# Shaping a nanobody against a cupin domain

The target is a cupin type-2 domain-containing protein from Thermococcaceae, and the sequence shown may be one domain of it. The site addressed by the binder, a nanobody, spans several loops and nearby strands.

Target sequence: MIVVKVGEAERIDNPHGVDVKKLIGMENVQILHVTLKPGEGLKKHATPVDAFLYVIKGKGMVEVGDEKEEVRKATLVYLPKEVPHSVENTGSLEMKFLVIKVG

Starting nanobody: QVQLQESGGGLVQPGGSLRLSCAASGFTFSKKYMYWVRQAPEKGLEWVSTISYDGSKKYYKDSVKGRFTVSRDNAKNTLYLQMNSLKPEDAAQYYCATLDSWSYWGYPYRGQGTQVTVSS

This is the structural model for those sequences.
Amino acid sequence: MIVVKVGEAERIDNPHGVDVKKLIGMENVQILHVTLKPGEGLKKHATPVDAFLYVIKGKGMVEVGDEKEEVRKATLVYLPKEVPHSVENTGSLEMKFLVIKVG
Amino acid sequence: QVQLQESGGGLVQPGGSLRLSCAASGFTFSKKYMYWVRQAPEKGLEWVSTISYDGSKKYYKDSVKGRFTVSRDNAKNTLYLQMNSLKPEDAAQYYCATLDSWSYWGYPYRGQGTQVTVSS
């Protein structure tokens, strides 16, 4: 059994300059925990594998390709591989979410 | 291994045009989405445009829509960026890029870049 507590996970450097922690990395699965302060975001980028974004806390705007959707707690977004996407914390509180990469 | 080489940068006046090219080798170009990204001094790497493997889908950063056109020639393994109506804020080192493997973020496969300078 592998148990990972977010408070004990290592923050990793990233091009967005925000709080990103790797919770787990396996051959076919990677799970990241992201915290965005109000006004922070993940700049537009793409991933080489399919990914899913699951909102733990707060709300934000997600853009996938040319599509935009406001998302909030308990919402899952599919991020197709190679399609550019972005995330912005549009709320007044912290936004927290998982990024689950599967390949 | 992935090899990418950008060309076509230069000095241009505001309102001018440039056409960037990117020669690709070391992978199956026609099966990969391709990306243009840029980096200005004191700024991080910024996504500019994306094109799907067959060119049927094209995406642009909002500030360049209507001015930039991405295209590809899969027979020549070449990616292009036509840049029209250039503005001072477009000045940057431009890179073509593709994605591979389980990097956390960024564009791990990009060339050396080509400089675009916009000044009067």
């Amino acid at each position: 059994m592998i148990v990972v507590k977010v408070g004990e996970a290592e923050r990793i450097d990233n091009p967005h300059g925000v709080d990103v922690k790797k919770l787990i990395g396996m051959e076919n699965v990677q799970i990241l925990h992201v915290t965005l302060k109000p006004g922070e975001g993940l700049k537009k980028h793409a991933t080489p594998v399919d990914a899913f974004l699951y909102v733990i806390k707060g709300k934000g705007m997600v853009e996938v390709g040319d599509e935009k959707e406001e998302v909030r707690k308990a919402t899952l977004v599919y991020l197709p591989k190679e399609v550019p996407h972005s995330v912005e914390n549009t709320g007044s509180l912290e936004m927290k979410f998982l990024v689950i990469k599967v390949g | 291994q992935v090899q990418l080489q950008e060309s076509g940068g230069g000095l241009v006046q505001p309102g001018g045009s440039l056409r960037l090219s990117c020669a690709a080798s070391g992978f199956t170009f026609s099966k990969k989405y391709m990306y243009w990204v840029r980096q200005a001094p004191e700024k991080g790497l910024e996504w500019v445009s994306t094109i799907s493997y067959d060119g049927s889908k094209k995406y642009y950063k909002d500030s360049v829509k209507g001015r930039f056109t991405v295209s590809r020639d899969n027979a020549k393994n070449t990616l292009y960026l036509q840049m029209n109506s250039l503005k001072p804020e477009d000045a940057a080192q431009y890179y073509c890029a593709t994605l591979d493997s389980w990097s956390y973020w960024g564009y791990p496969y990009r060339g050396q870049g080509t400089q675009v300078t916009v000044s009067s």

All structures and changes in binding described here come from computation, not from measurement. Residues are numbered sequentially along each chain, without an antibody scheme. Each step makes substitutions in the reference, the best nanobody so far.

## The CDRs around target residues 82–84 and K101

Step 1. Binder K32 grazes target E82, T50 rests on target P84, and S103 has no steady partner. What does K32S/T50H/S103W do?

Result: It is strongly disfavored by the calculation, and no reliable pose emerges. Histidine may be too bulky beside target P84, though any of the substitutions could be responsible.

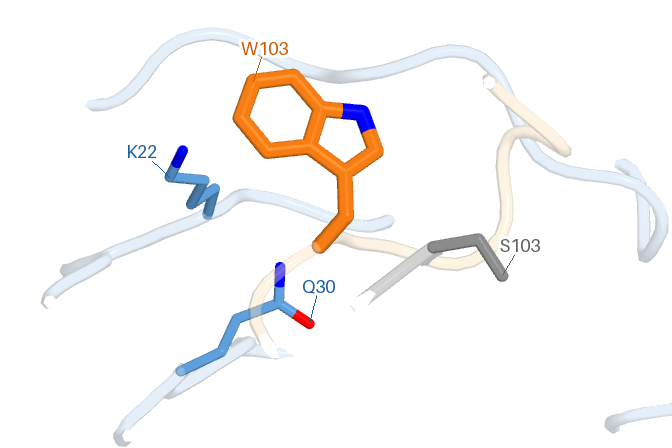
S103W near target K22 and Q30, with the old side chain gray, the new one orange and target residues blue. The close-ups each come from a single predicted structure, whose polar contacts are dashed; the discussion ignores those that don't recur across predictions.

Step 2. Binder Y33 lies against target E82, while S103 makes no lasting contact. How does Y33W/S103D fare?

Result: It is predicted to bind better and becomes the reference. W33 covers target V83 as well as E82, and D103 finds no steady partner. Binder Y104 gains target K101, while W105 loses target L32. The broader indole ring plausibly helps, although it is not tested alone.

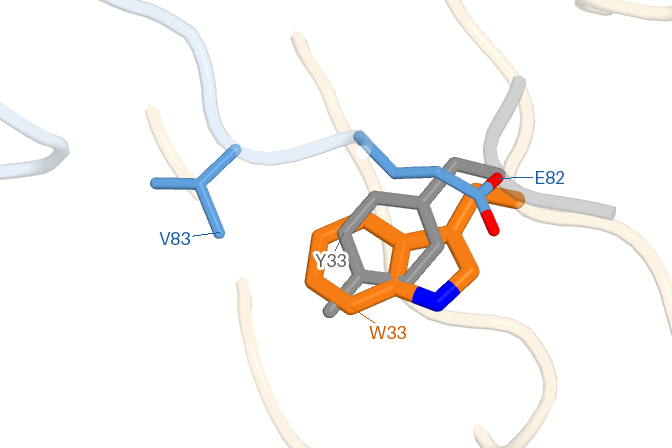
Y33W beside target E82 and V83.

Step 3. In CDR3, W102 contacts target N28, V49, K101 and G103; Y104 meets target Q30, T47 and K101; and Y107 brushes target H45 and A46. What follows from W102T/Y104Q/Y107F?

Result: The calculation favors it, and all three substitutions carry forward. T102 only grazes target P48, and Q104 target K101, but F107 settles on target H45. Binder W105 regains target L32, and binder D62 forms a salt bridge with target K68. Shedding two large rings may let the rest of the loop sit better.

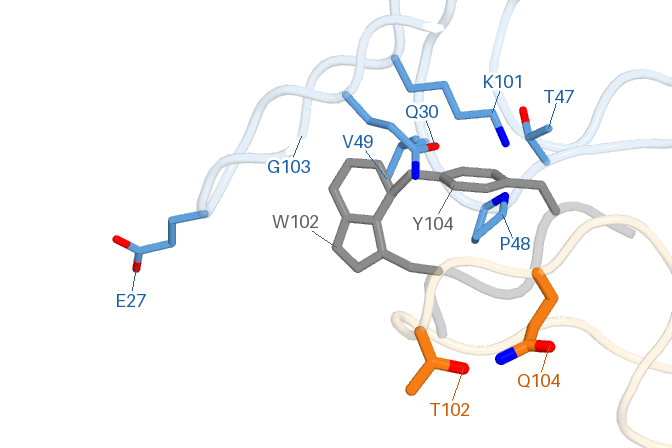
W102T and Y104Q with nearby target residues, including Q30, P48, V49 and K101.

Step 4. Binder T50 sits against target P84, and F107 against target H45. What is the effect of T50L/F107E?

Result: Binding is predicted to be far worse, and the nanobody cannot be placed with confidence. Leucine may crowd the proline, and glutamate offers the histidine no ring to lie against.

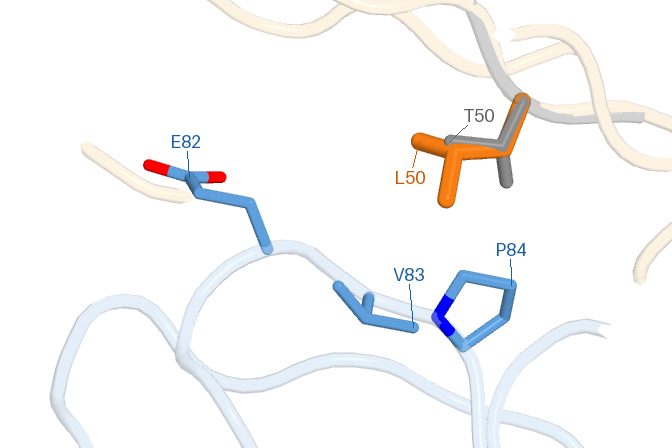
T50L overlaid on the reference pose, with target E82, V83 and P84.

## The target loops around P15, A46 and P84

Step 5. Binder Y35 rests on target A46 and hydrogen-bonds to target E82, including its backbone. In this reference, D103 forms a salt bridge with target K101. What happens with Y35P/D103Q?

Result: The pair is predicted to be strongly deleterious. P35 has no steady contact, and Q103 merely brushes target P48. Proline lacks tyrosine's hydroxyl and can distort a strand, while glutamine lacks aspartate's charge, so either could contribute.

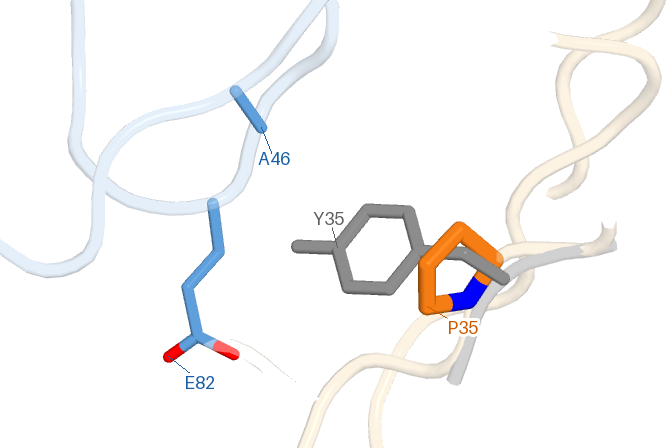
Y35P with target A46 and E82.

Step 6. Binder Y59 lies across target G65, D66 and P84, and W105 against target N14, P15, H16, V20 and L32. How does Y59T/W105L compare?

Result: By the model, it is much less likely to bind, and its placement is uncertain. The smaller side chains probably cannot span the surfaces these rings cover.

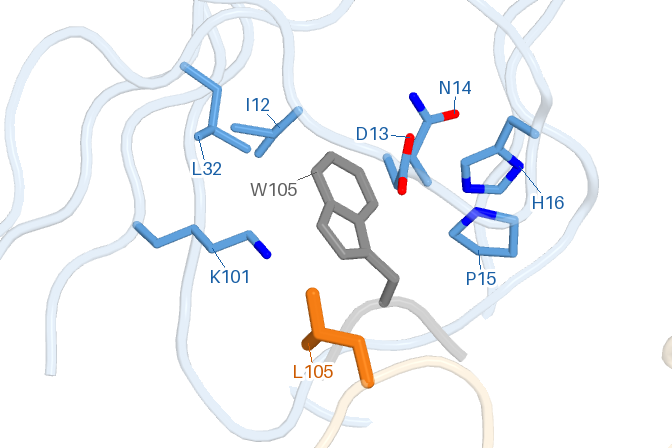
W105L overlaid on the reference pose, with target residues including N14, P15, H16 and L32.

Step 7. Binder D100 and T102 both skim target P48, and F107 leans on target H45. What comes of D100K/T102R/F107M?

Result: The calculation strongly disfavors it. The pose shifts: K100 still skims target P48, R102 and M107 have no steady partners, and binder W105 loses target P15 and H16. The added positive charge or the missing ring may unseat CDR3.

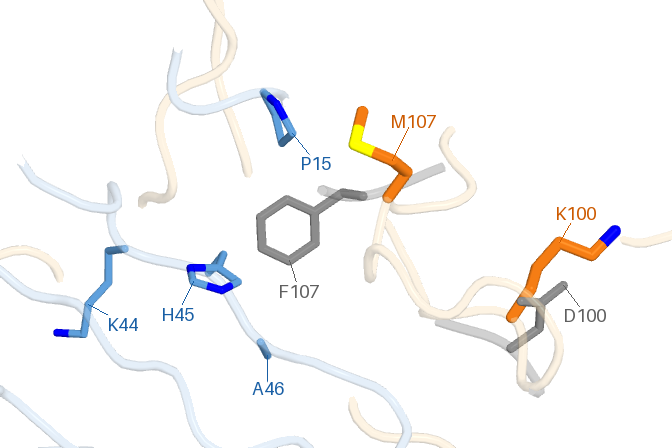
F107M and D100K with target P15, K44, H45 and A46.

Step 8. Binder Y35 engages target A46 and E82, L99 fits against target A46, T47 and P48, and T102 grazes that same proline. Where does Y35H/L99M/T102L lead?

Result: It is predicted to bind far worse, with no dependable pose. Histidine may be too short to reproduce tyrosine's hydrogen bonds, and flexible methionine may fit less snugly than branched leucine.

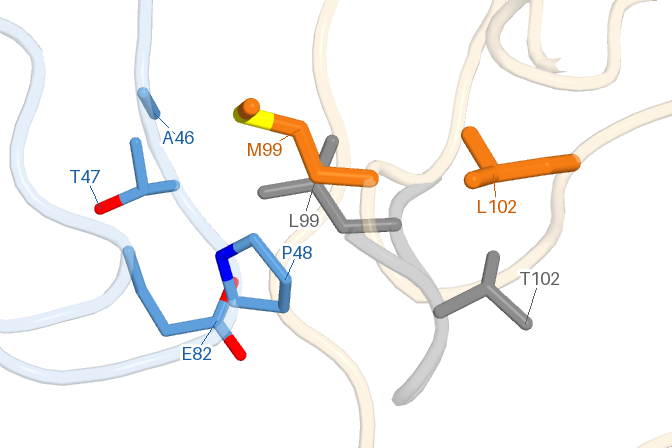
L99M and T102L overlaid on the reference pose, with target A46, T47, P48 and E82.

Step 9. Binder Y35 hydrogen-bonds to target E82, T50 touches target P84, and W105 covers the patch around target P15. What does Y35N/T50L/W105K bring?

Result: The model finds binding much less likely and settles on no clear pose. Three contact points change together, so the cause cannot be assigned, though charged lysine seems ill suited to a patch containing proline, valine and leucine.

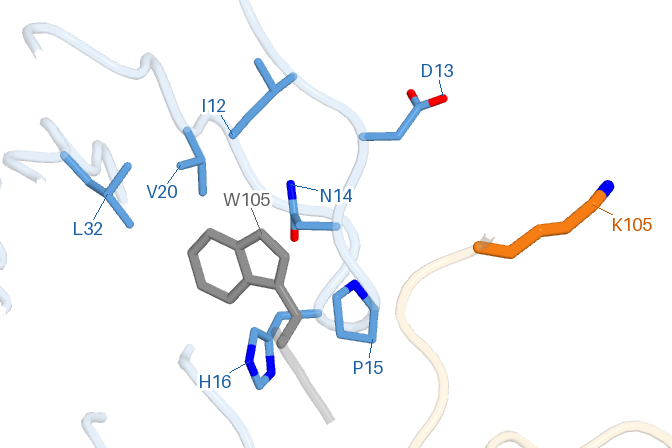
W105K overlaid on the reference pose, with target residues including P15, H16, V20 and L32.

Step 10. Binder Y35 meets target A46 and E82, while W105 lies along target N14, P15 and H16 and reaches V20 and L32. How is Y35K/W105Y judged?

Result: It is heavily disfavored by the calculation, which yields no trustworthy pose. Keeping a ring at 105 is not enough here, but the lysine at 35 could account for the loss by itself.

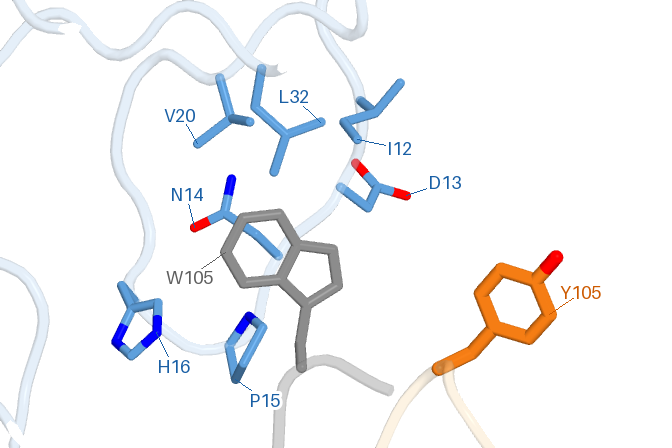
W105Y overlaid on the reference pose, with target residues including N14, P15, H16 and V20.

Step 11. Binder W33 covers target E82 and V83, and L99 adjoins target A46, T47 and P48. What about W33N/L99F?

Result: Predicted binding is far worse, and the pose is unresolved. Asparagine may cover too little surface, while phenylalanine may be too large for leucine's place.

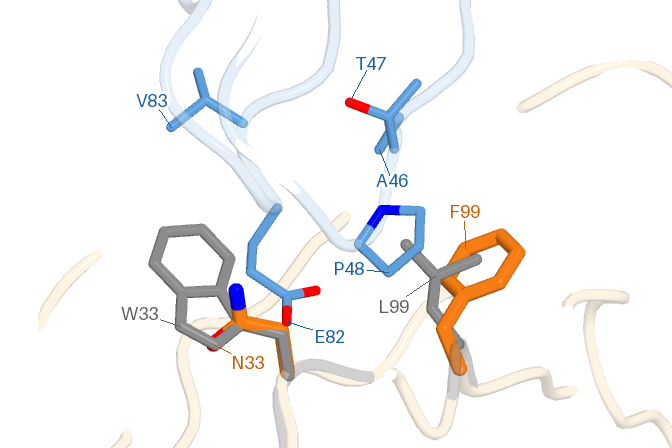
L99F and W33N overlaid on the reference pose, with target A46, T47, P48, E82 and V83.

Step 12. Binder Y35 contacts target A46 and E82, and T102 lightly touches target P48. How does Y35L/T102A perform?

Result: A strongly deleterious effect is predicted, without a reliable pose. Leucine is hydrophobic but its side chain cannot hydrogen-bond, which suggests that position 35 needs tyrosine's reach and hydroxyl.

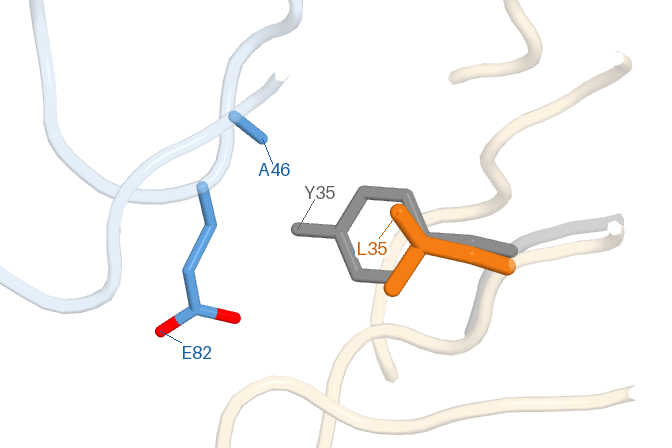
Y35L with target A46 and E82.

## Target E82 and the margins of the interface

Step 13. Binder W33 rests on target E82 and V83, while D100 brushes target P48. What does W33Y/D100S change?

Result: The variant is predicted to bind worse. Y33 lies against target E82 and makes a backbone hydrogen bond to it, but loses target V83; S100 still brushes target P48. Together with step 2, this suggests a preference for the larger ring at 33, although both comparisons include a second substitution.

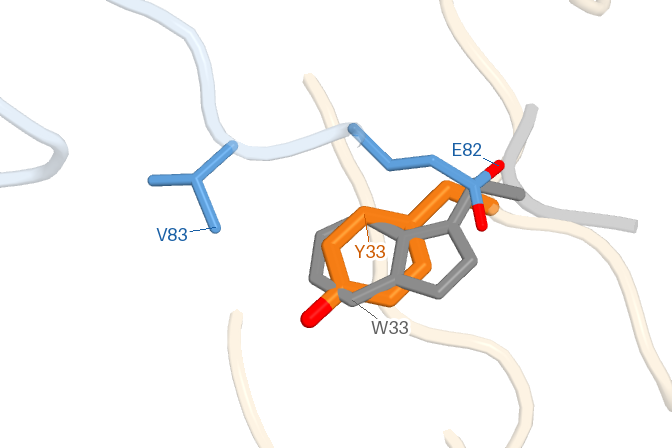
W33Y beside target E82 and V83.

Step 14. Neither binder Y53 in CDR2 nor P108 in CDR3 touches the target steadily. What is the outcome of Y53K/P108G?

Result: This design is more likely to bind, by the model, and becomes the reference. Neither new residue makes a steady contact, but binder W33 gains a hydrogen bond to target E82. Contacts at the substituted positions do not explain the gain, which may be indirect.

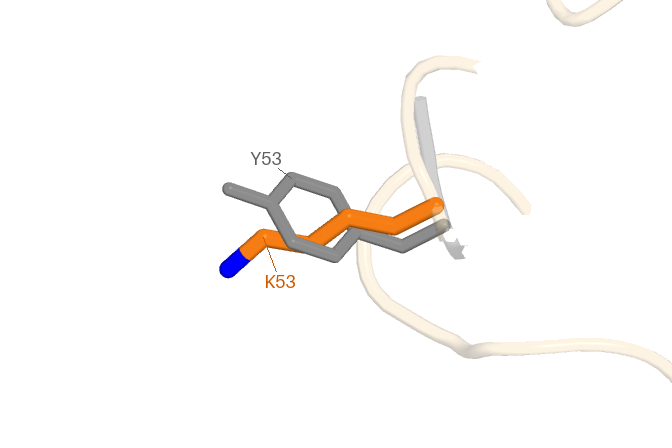
Y53K, with no target residue close enough to be drawn.

## CDR2 and CDR3 at target P84, P48 and K101

Step 15. Binder T50 meets target P84, S101 grazes target P48, and W105 lies on target N14, P15, H16 and V20. How does T50M/S101M/W105E turn out?

Result: The calculation disfavors it by a wide margin and cannot place it reliably. Glutamate probably cannot replace tryptophan's broad surface, and methionine may overfill position 50.

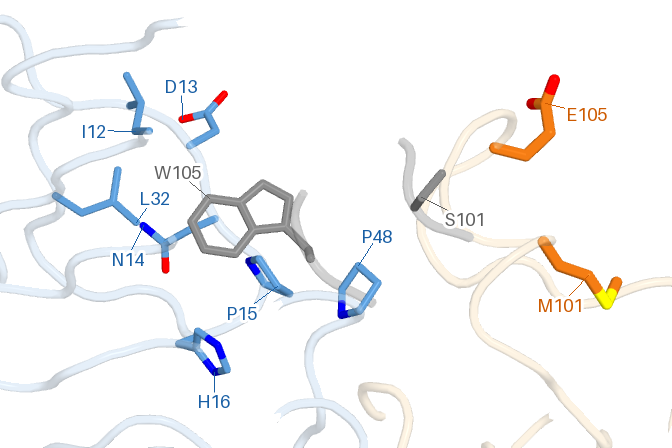
W105E and S101M overlaid on the reference pose, with target residues including N14, P15, H16 and P48.

Step 16. Binder T50 touches target P84, L99 contacts target A46, T47, P48 and E82, and Q104 now makes a backbone hydrogen bond to target K101. What does T50L/L99M/Q104Y yield?

Result: It is predicted to bind much worse, with no convincing pose. Earlier references accommodate Y104, so suspicion falls more on the altered shapes at 50 and 99.

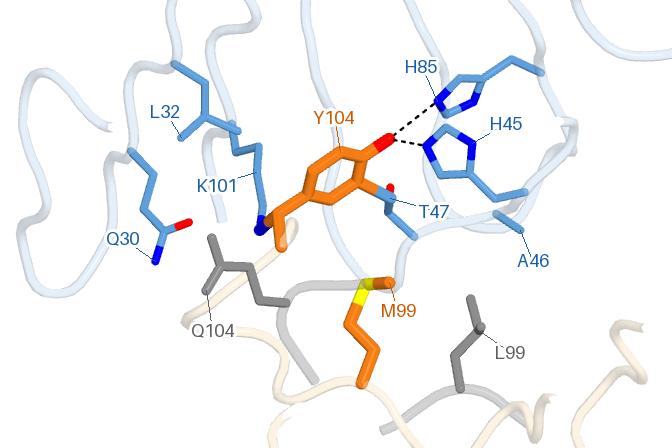
Q104Y and L99M with target residues including Q30, A46, T47 and K101.

Step 17. Binder Y59 spans target G65, D66 and P84, D103 skims target P48, and Q104 hydrogen-bonds to target K101. What is the effect of Y59H/D103M/Q104T?

Result: The combination is predicted to be highly deleterious, and its pose remains uncertain. As in step 6, a smaller residue at 59 may fail to bridge two target loops, though the CDR3 substitutions could also matter.

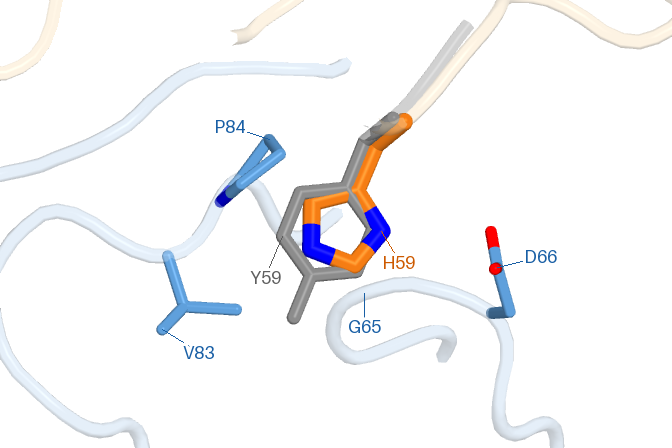
Y59H with target G65, D66, V83 and P84.

## The whole interface

The best design comes from step 14 and carries Y33W/Y53K/W102T/S103D/Y104Q/Y107F/P108G. It is predicted to bind far better than the starting nanobody, with moderate confidence in the modelled interface.

Final nanobody: QVQLQESGGGLVQPGGSLRLSCAASGFTFSKKWMYWVRQAPEKGLEWVSTISKDGSKKYYKDSVKGRFTVSRDNAKNTLYLQMNSLKPEDAAQYYCATLDSTDQWGFGYRGQGTQVTVSS

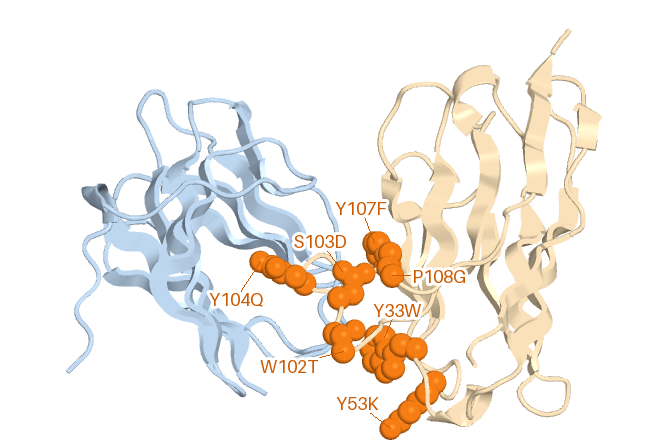
The final complex, with the target pale blue, the binder pale orange and side chains that differ from the start as orange spheres.

No substitution is tested alone, so preferences at single positions are inferences. The predictions favor aromatic side chains spread across the target's loops: binder W33 on target E82 and V83, Y59 on target G65, D66 and P84, W105 on target N14, P15, H16 and V20, and F107 on target H45. They also favor tyrosine at 35, hydrogen-bonded to the backbone of target E82, a small threonine at 50 beside target P84, and leucine at 99 against target A46 to P48.

Binder Q104 adds a backbone hydrogen bond to target K101. In the framework, W47 rests on target K44 and P84, K65 forms a salt bridge with target D66, and D62 lies near the like-charged target E63; none of these three is varied.

Large rings appear dispensable at binder positions 102 and 104. The predictions argue against designs that enlarge T50, replace Y35, Y59, L99 or W105, shrink W33, or remove the ring at 107.